Client: The target is the head-to-tail stopper protein, or possibly one domain of it, and the binder is a 90-residue minibinder.

Target sequence: MTDMLAMWWTIPIAVERLTGSGPYGDKFAAPTTEVGRLTRKQKLVRNAAGEEVVASATWSGPLDTPAIPPGSRVTLPGEADTRTVIASGRSEALPITPNHYRIEVE

Starting binder: SSFEKSVKIAIKALEKIIKKGDDDAKEDAQPLLPFAKNLLAEVESSGGSDSAALKSKVKFLLKSVAFLIDMYGIDIDDQAELAAAFARLD

Backbone model:
Amino acid sequence: MTDMLAMWWTIPIAVERLTGSGPYGDKFAAPTTEVGRLTRKQKLVRNAAGEEVVASATWSGPLDTPAIPPGSRVTLPGEADTRTVIASGRSEALPITPNHYRIEVE
Amino acid sequence: SSFEKSVKIAIKALEKIIKKGDDDAKEDAQPLLPFAKNLLAEVESSGGSDSAALKSKVKFLLKSVAFLIDMYGIDIDDQAELAAAFARLD
Repeated sequence: MTDMLAMWWTIPIAVERLTGSGPYGDKFAAPTTEVGRLTRKQKLVRNAAGEEVVASATWSGPLDTPAIPPGSRVTLPGEADTRTVIASGRSEALPITPNHYRIEVE
Repeated sequence: SSFEKSVKIAIKALEKIIKKGDDDAKEDAQPLLPFAKNLLAEVESSGGSDSAALKSKVKFLLKSVAFLIDMYGIDIDDQAELAAAFARLD
């Protein structure tokens, strides 16, 4: 088992996965650290409702990253406040294009 | 040789990433360029040997370059050529 992209996964984020809703708002799991690659570049992405919204950062990591549902919260390196995940999922493409997990955040 | 051609394809794509990419893309791509140039010299000196070590390095280079193009959204069309080069190593 060899992840040829493992050397690229060096940037940690703290992830609070959305687990549900309650009477006082959304519920989140305890923070975990996910290590991958981060770009801070604005781009248009499509949210769960099909609307185009602006993402301010993209994180990529190992394909086997536990799912990070839209609505989850992430804390990026050097930031005190959380950002909301707009879109997430496994990114698969042509045979050479590396398979990885990707999230887009506000 | 096939390895030599593959490394040259990767170097061409890396130079485009460095030219067109933002500062972050340049930072990630720049260390791969001397790695690729050293690998080209190693491949040329081996006469196209089927060394498993050289094959692994060439595959790593091709895959890393393809990943950088995808991750940074570089507007170049080298992906197909990279994919073909990678497939020929099997």

What is the site like?

Consultant: It combines a greasy patch around target M4, L5, M7, W8 and W9, strands bearing R37, T39 and R102, and a loop around I96. The binder's third helix makes most contacts, flanked by its second and fourth. Every structure and outcome here is computed rather than measured. Each mutant is compared with the baseline, the best design so far.

Client: Binder A66, in the third helix, rests against target I96. A66->L: keep or toss, binding-wise?

Consultant: Either; predicted binding is about the same. Leucine only grazes target T97, while binder K63 picks up target L5 and binder F86 picks up target M4. The extra bulk seems to rearrange packing without improving it, so A66 stays.

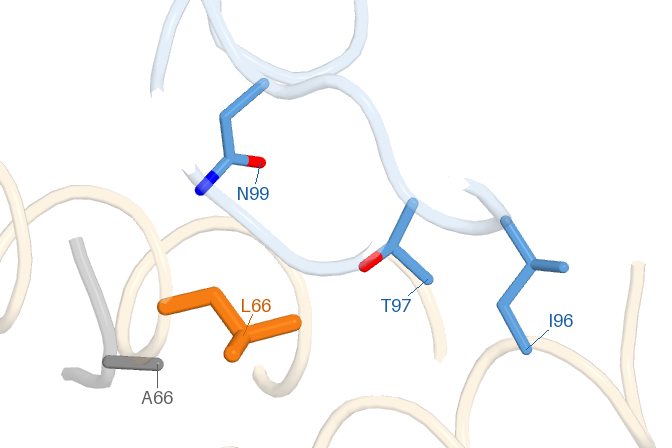
A66->L near target I96, T97 and N99, with the old side chain gray, the new one orange and target residues blue. Dashes in these pictures mark polar contacts in a single prediction; the text counts only contacts that most of the models share.

Client: Binder K63, on the same helix, lies against target M4 and P98. Where does K63->V land relative to the baseline?

Consultant: Above it, in the predictions. Valine retains both contacts and adds target L5, and binder F86 reaches target M4. A compact hydrophobic group probably suits these nonpolar neighbors better than a flexible, charged lysine. V63 joins the baseline.

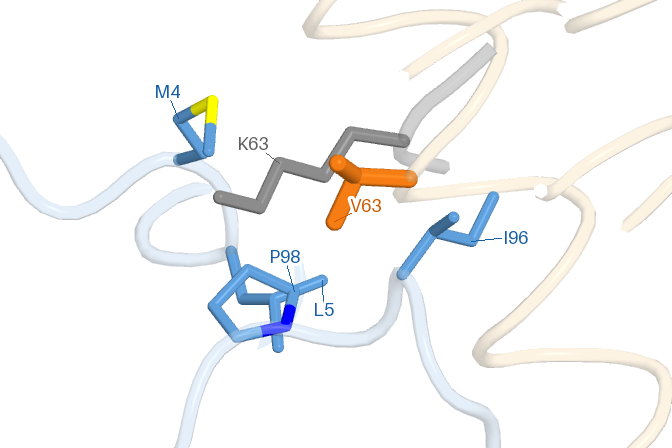
K63->V with target M4, L5, I96 and P98.

Client: Binder L68 touches target W8, and binder Q79, in the fourth helix, touches target L94. Should I prioritize L68->V with Q79->W?

Consultant: No; predicted binding falls, and the complex has no reliable modelled arrangement. Valine may be too short to reach W8, or tryptophan too bulky beside L94, but the pair cannot be separated. Neither carries forward.

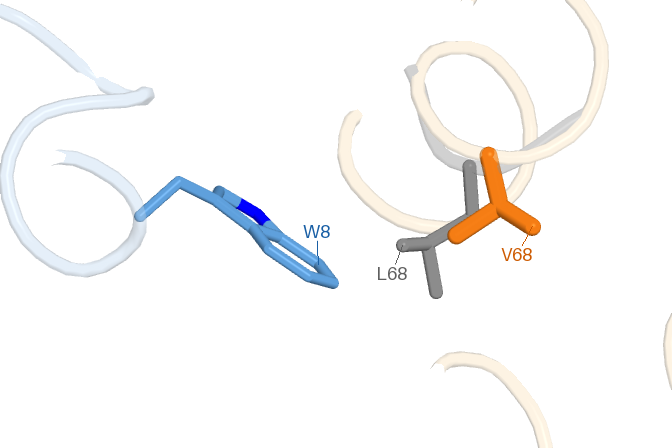
L68->V beside target W8.

Client: Binder K5, in the first helix, makes no stable target contact, while binder M71 meets target R37 and T39. Is K5->R with M71->F a downgrade?

Consultant: No, a predicted upgrade. F71 spreads across target R37, L38, T39, T58, W59 and S60, while R5 still makes no lasting contact. A flat ring covering the strands is the likelier explanation, though the substitutions come together. Both enter the baseline.

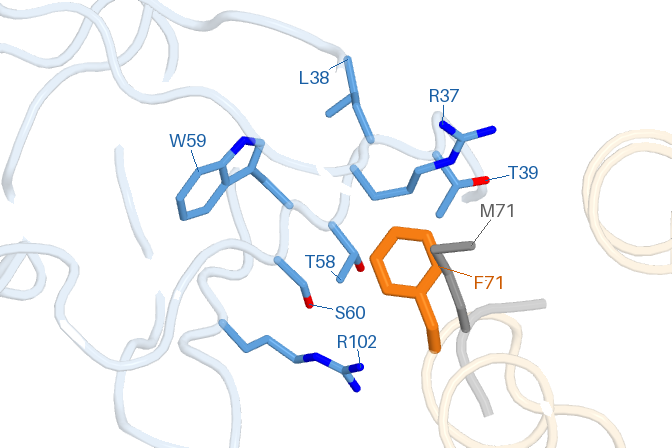
M71->F with target R37, L38, T39, T58, W59, S60 and R102.

Client: Binder V58 sits in the third helix without consistently touching the target. Does V58->T make a better or a worse binder?

Consultant: Neither; it is predicted to stay comparable. Threonine is similar in shape and also forms no stable contact, so its hydroxyl presumably matters little to the interface. V58 remains.

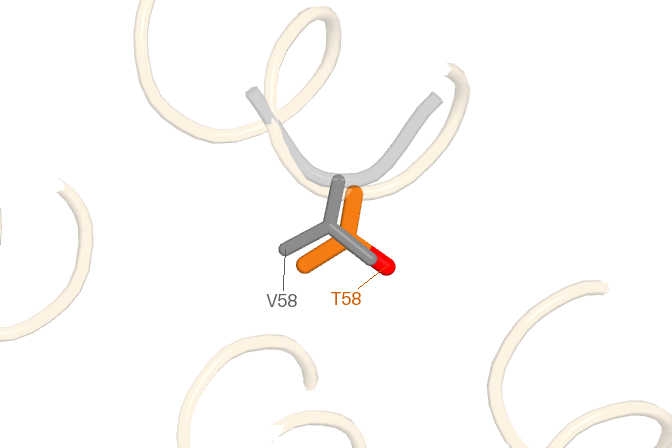
V58->T, with no target residue close enough to draw.

Client: Binder E42, in the second helix, also lacks a regular target partner. Evaluate E42->A against the baseline.

Consultant: It probably matches the baseline. Alanine has no partner either, and removing this charge appears to cost nothing in modelled binding. E42 stays.

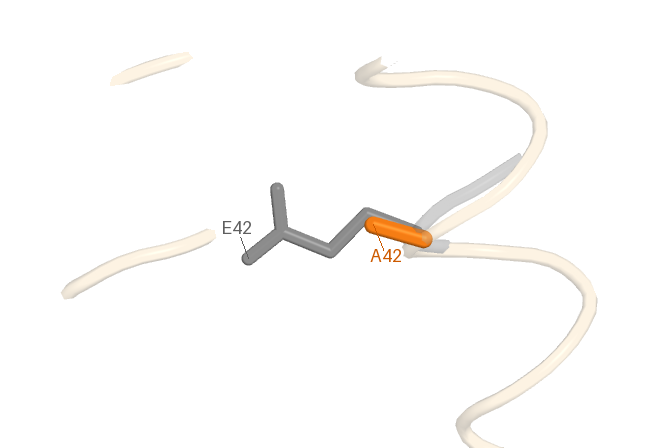
E42->A, with no target residue within drawing range.

Client: Binder F67 currently contacts target L5, W8, W9, S60 and H100, and binder F71 covers the strands. F67->W with F71->A: keep or toss?

Consultant: Toss; predicted binding worsens sharply, and no trustworthy docking emerges. One central ring grows while the other disappears, plausibly crowding one spot and hollowing out the next. This mutant alone cannot apportion the blame.

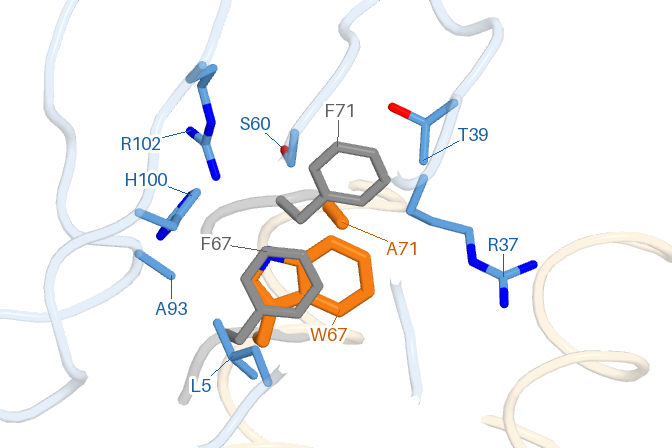
F67->W and F71->A with target L5, R37, T39, S60, A93, H100 and R102.

Client: Where does F67->W land alone, replacing that same ring between target W8 and H100?

Consultant: Below the baseline in predicted binding. Tryptophan keeps target L5, W8 and W9 but trades S60 and H100 for R37, and binder A83 shifts from target P95 to I96. The larger ring apparently cannot sit as phenylalanine does, so F67 stays. The drop is smaller than with F71->A included, suggesting that losing F71 does additional harm.

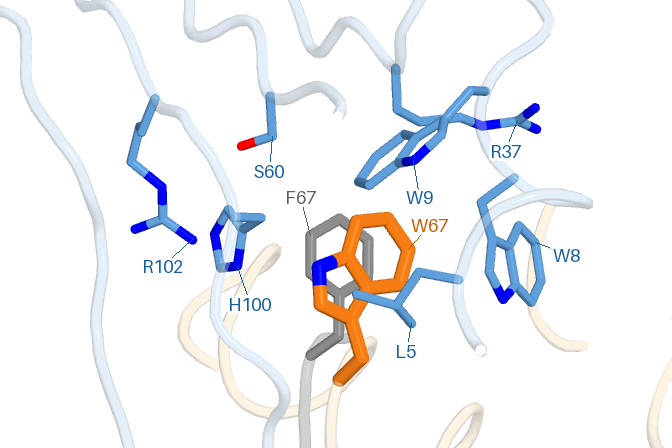
F67->W with target L5, W8, W9, R37, S60, H100 and R102.

Client: Binder F71 spans the strands, and binder F86, in the fourth helix, touches target M4 and L94. Should I prioritize F71->M with F86->Y?

Consultant: No, deprioritize it; expected binding falls. Methionine reaches only target R37 and T39, and tyrosine leaves M4 and L94 for I96. The shrunken footprint fits the idea that position 71 benefits from a ring, although Y86 may contribute. Both are discarded.

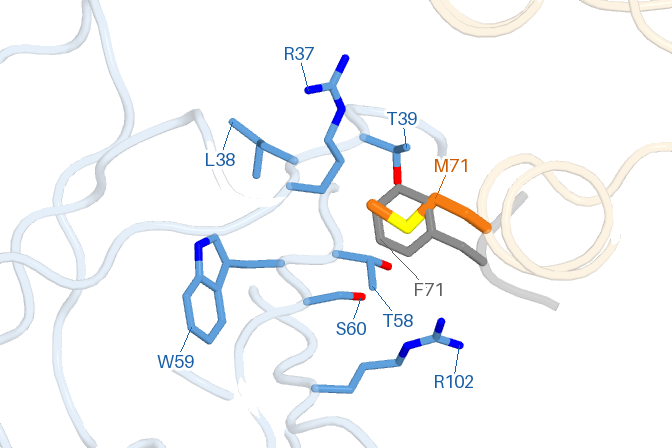
F71->M with target R37, L38, T39, T58, W59, S60 and R102.

Client: Binder I9, in the first helix, has no persistent target contact, and F86 still meets target M4 and L94. Is I9->T with F86->W a downgrade?

Consultant: No, essentially a lateral move in the predictions. T9 finds no partner, and W86 keeps target M4 while exchanging L94 for I96. Binder A66 also gains I96, while binder A83 loses target P95. These hydrophobic trades may simply balance. The baseline stands.

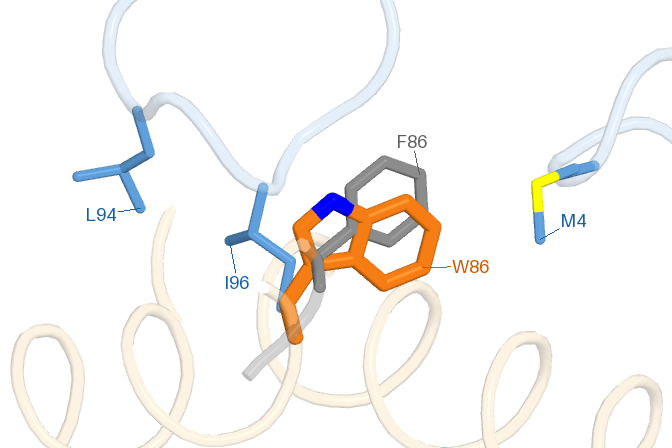
F86->W with target M4, L94 and I96.

Client: Binder A66 now nestles against target A93 and L94, with F71 on the strands. Is A66->F with F71->L better or worse?

Consultant: A much worse binder by prediction, with no dependable placement on the target. Leucine lacks the ring's broad face, and phenylalanine at 66 could crowd the loop. Leucine was tolerated at 66 in an earlier baseline, but that does not clear a larger ring. Neither is kept.

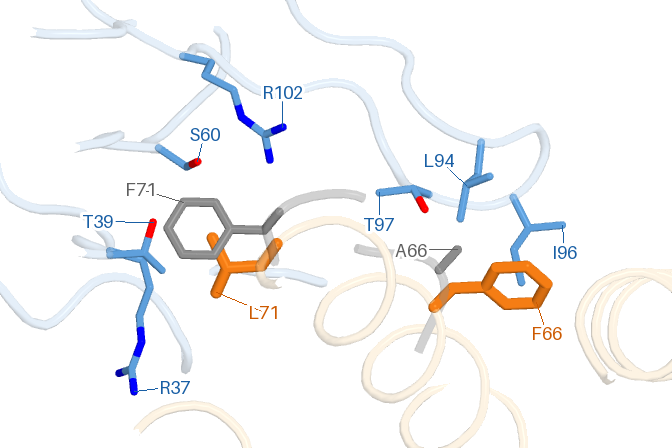
F71->L and A66->F with target R37, T39, S60, L94, I96, T97 and R102.

Client: Binder F60, in the third helix, touches target M7, and binder A83, in the fourth, touches target P95. Evaluate F60->M with A83->Y.

Consultant: It probably matches the baseline. Methionine preserves the M7 contact, tyrosine lies along target I96, T97 and P98, and binder V63 gains P98. Wider coverage of this loop brings no evident benefit here, so neither substitution is adopted.

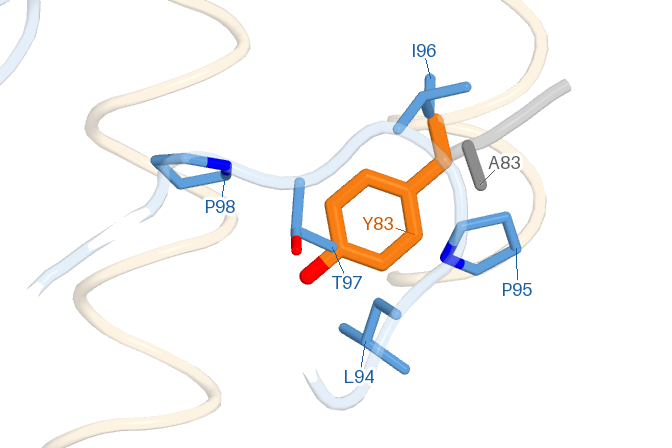
A83->Y with target L94, P95, I96, T97 and P98.

Client: Binder P31, in the second helix, has no stable target contact. Binder S64 touches target W8 and hydrogen-bonds to it. P31->K with S64->N: keep or toss?

Consultant: Keep; predicted binding improves greatly. N64 retains a hydrogen bond to W8 and adds one to the backbone of target M4. Binder L32 gains target M7 and binder F60 gains M4, though binder F86 loses M4. K31 sits near target R37, an unfavorable pairing of like charges. The longer asparagine may anchor the patch, and removing proline may steady the helix, but neither effect is isolated. This is the new baseline.

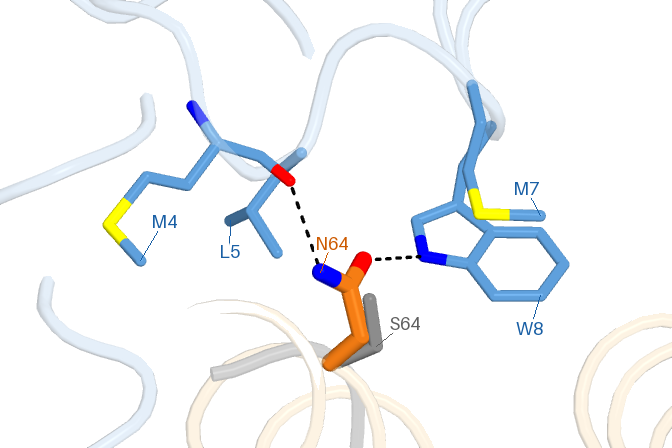
S64->N with target M4, L5, M7 and W8.

Client: Binder F60 now contacts both target M4 and M7. Where does F60->Q land?

Consultant: Below the baseline, as modelled. Glutamine keeps M4 but loses M7. Binder N64 gains packing against target W8, while binder V63 loses target L5 and binder F86 loses target L94. A polar amide probably covers these methionines poorly, consistent with nonpolar M60 being tolerated earlier. F60 stays.

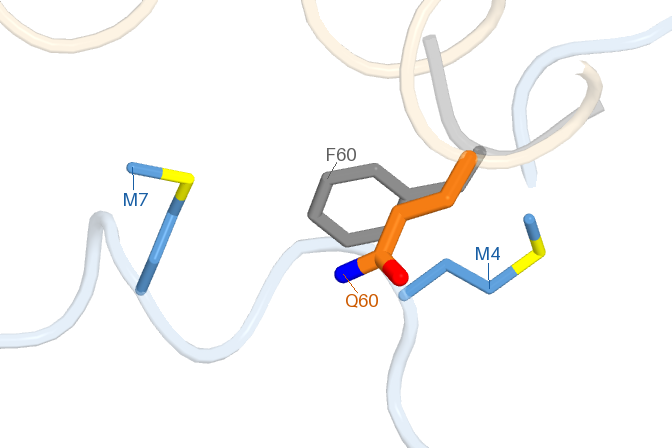
F60->Q beside target M4 and M7.

Client: Binder L32, in the second helix, sits against target M7 and W8, and F71 against the strands. Should I prioritize L32->Y with F71->Y?

Consultant: No; predicted binding falls steeply, and the binder's position becomes uncertain. Y32 might overfill its space, or the hydroxyl of Y71 might be buried without a partner. Either could be responsible, and both are dropped.

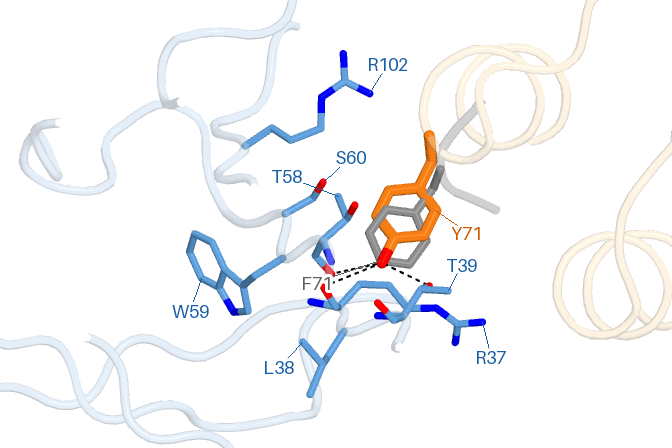
F71->Y with target R37, L38, T39, T58, W59, S60 and R102.

Client: Binder G73, in a loop, just brushes target K41, and binder A87, in the fourth helix, has no lasting contact. Is G73->D with A87->K a downgrade?

Consultant: No, the prediction is about level. D73 makes a backbone hydrogen bond with K41, and K87 has no partner. Binder V63 swaps target L5 for P98, and binder F86 loses target L94. Lost packing may offset the new bond. The baseline is unchanged.

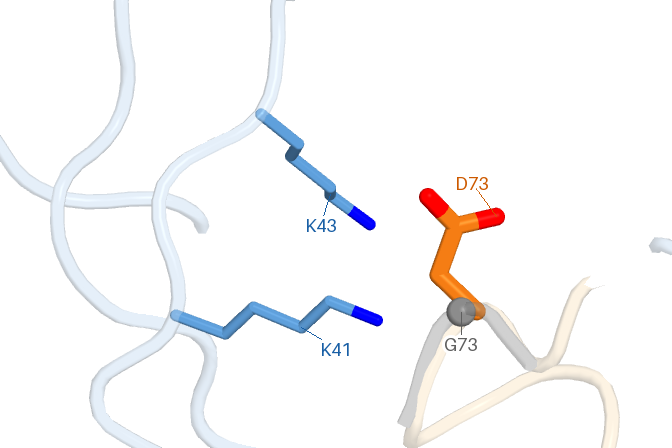
G73->D near target K41 and K43.

Client: Binder F60 covers target M4 and M7, and binder V63 meets target M4 and L5. Does F60->Y with V63->A make a better or a worse binder?

Consultant: A worse one, by prediction. Y60 keeps only M4, and A63 touches target P98 instead of its former partners. Binder A66 and F86 lose target L94, and binder A83 loses target P95. A more polar ring and a smaller side chain plausibly loosen the hydrophobic packing, though their shares are unknown. Neither carries forward.

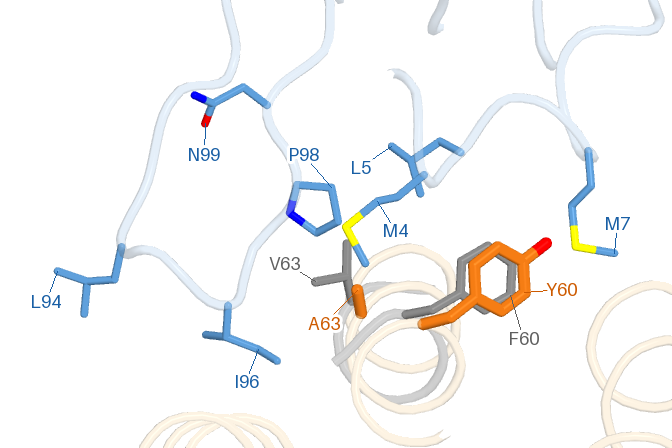
V63->A and F60->Y with target M4, L5, M7, L94, I96, P98 and N99.

Client: Which design is best overall?

Consultant: The one carrying K5->R, P31->K, K63->V, S64->N and M71->F. It is predicted to bind far better than the start, with a confidently modelled interface.

Final binder: SSFERSVKIAIKALEKIIKKGDDDAKEDAQKLLPFAKNLLAEVESSGGSDSAALKSKVKFLLVNVAFLIDFYGIDIDDQAELAAAFARLD

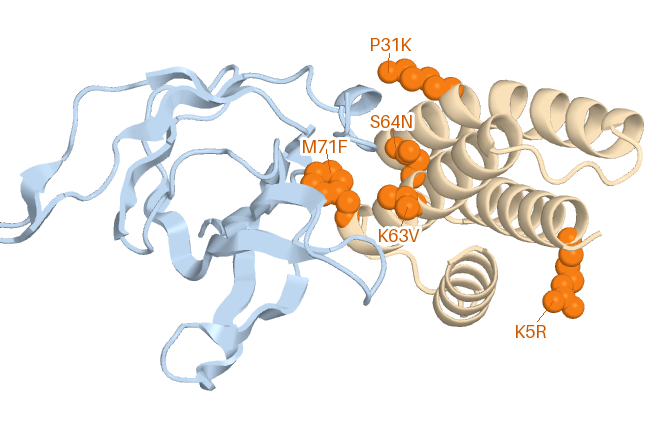
The final complex, with the target pale blue, the binder pale orange and side chains that differ from the start as orange spheres.

Client: What does this target want from a binder?

Consultant: The predictions favor a closely fitted, largely hydrophobic third helix: phenylalanine at 67 against target W8 and its neighbors, phenylalanine at 71 across the strands, valine at 63 beside target M4 and L5, and a nonpolar residue at 60 over target M7. Binder L32 and L68 complete the packing around W8.

The favored design also has asparagine at 64, hydrogen-bonding to target M4 and W8, and lysine replacing proline at 31, a pair assessed only together. Binder D28 and D70 form salt bridges with target R37 and R102, though neither is varied. Positions 83 and 86, along the target loop, appear more forgiving, and the changes at 42 and 58 make little difference.

The predictions argue against tryptophan at 67, glutamine at 60 and a return to lysine at 63. Be wary of replacing F71 too: every mutant that does so fares worse, although each also carries another substitution.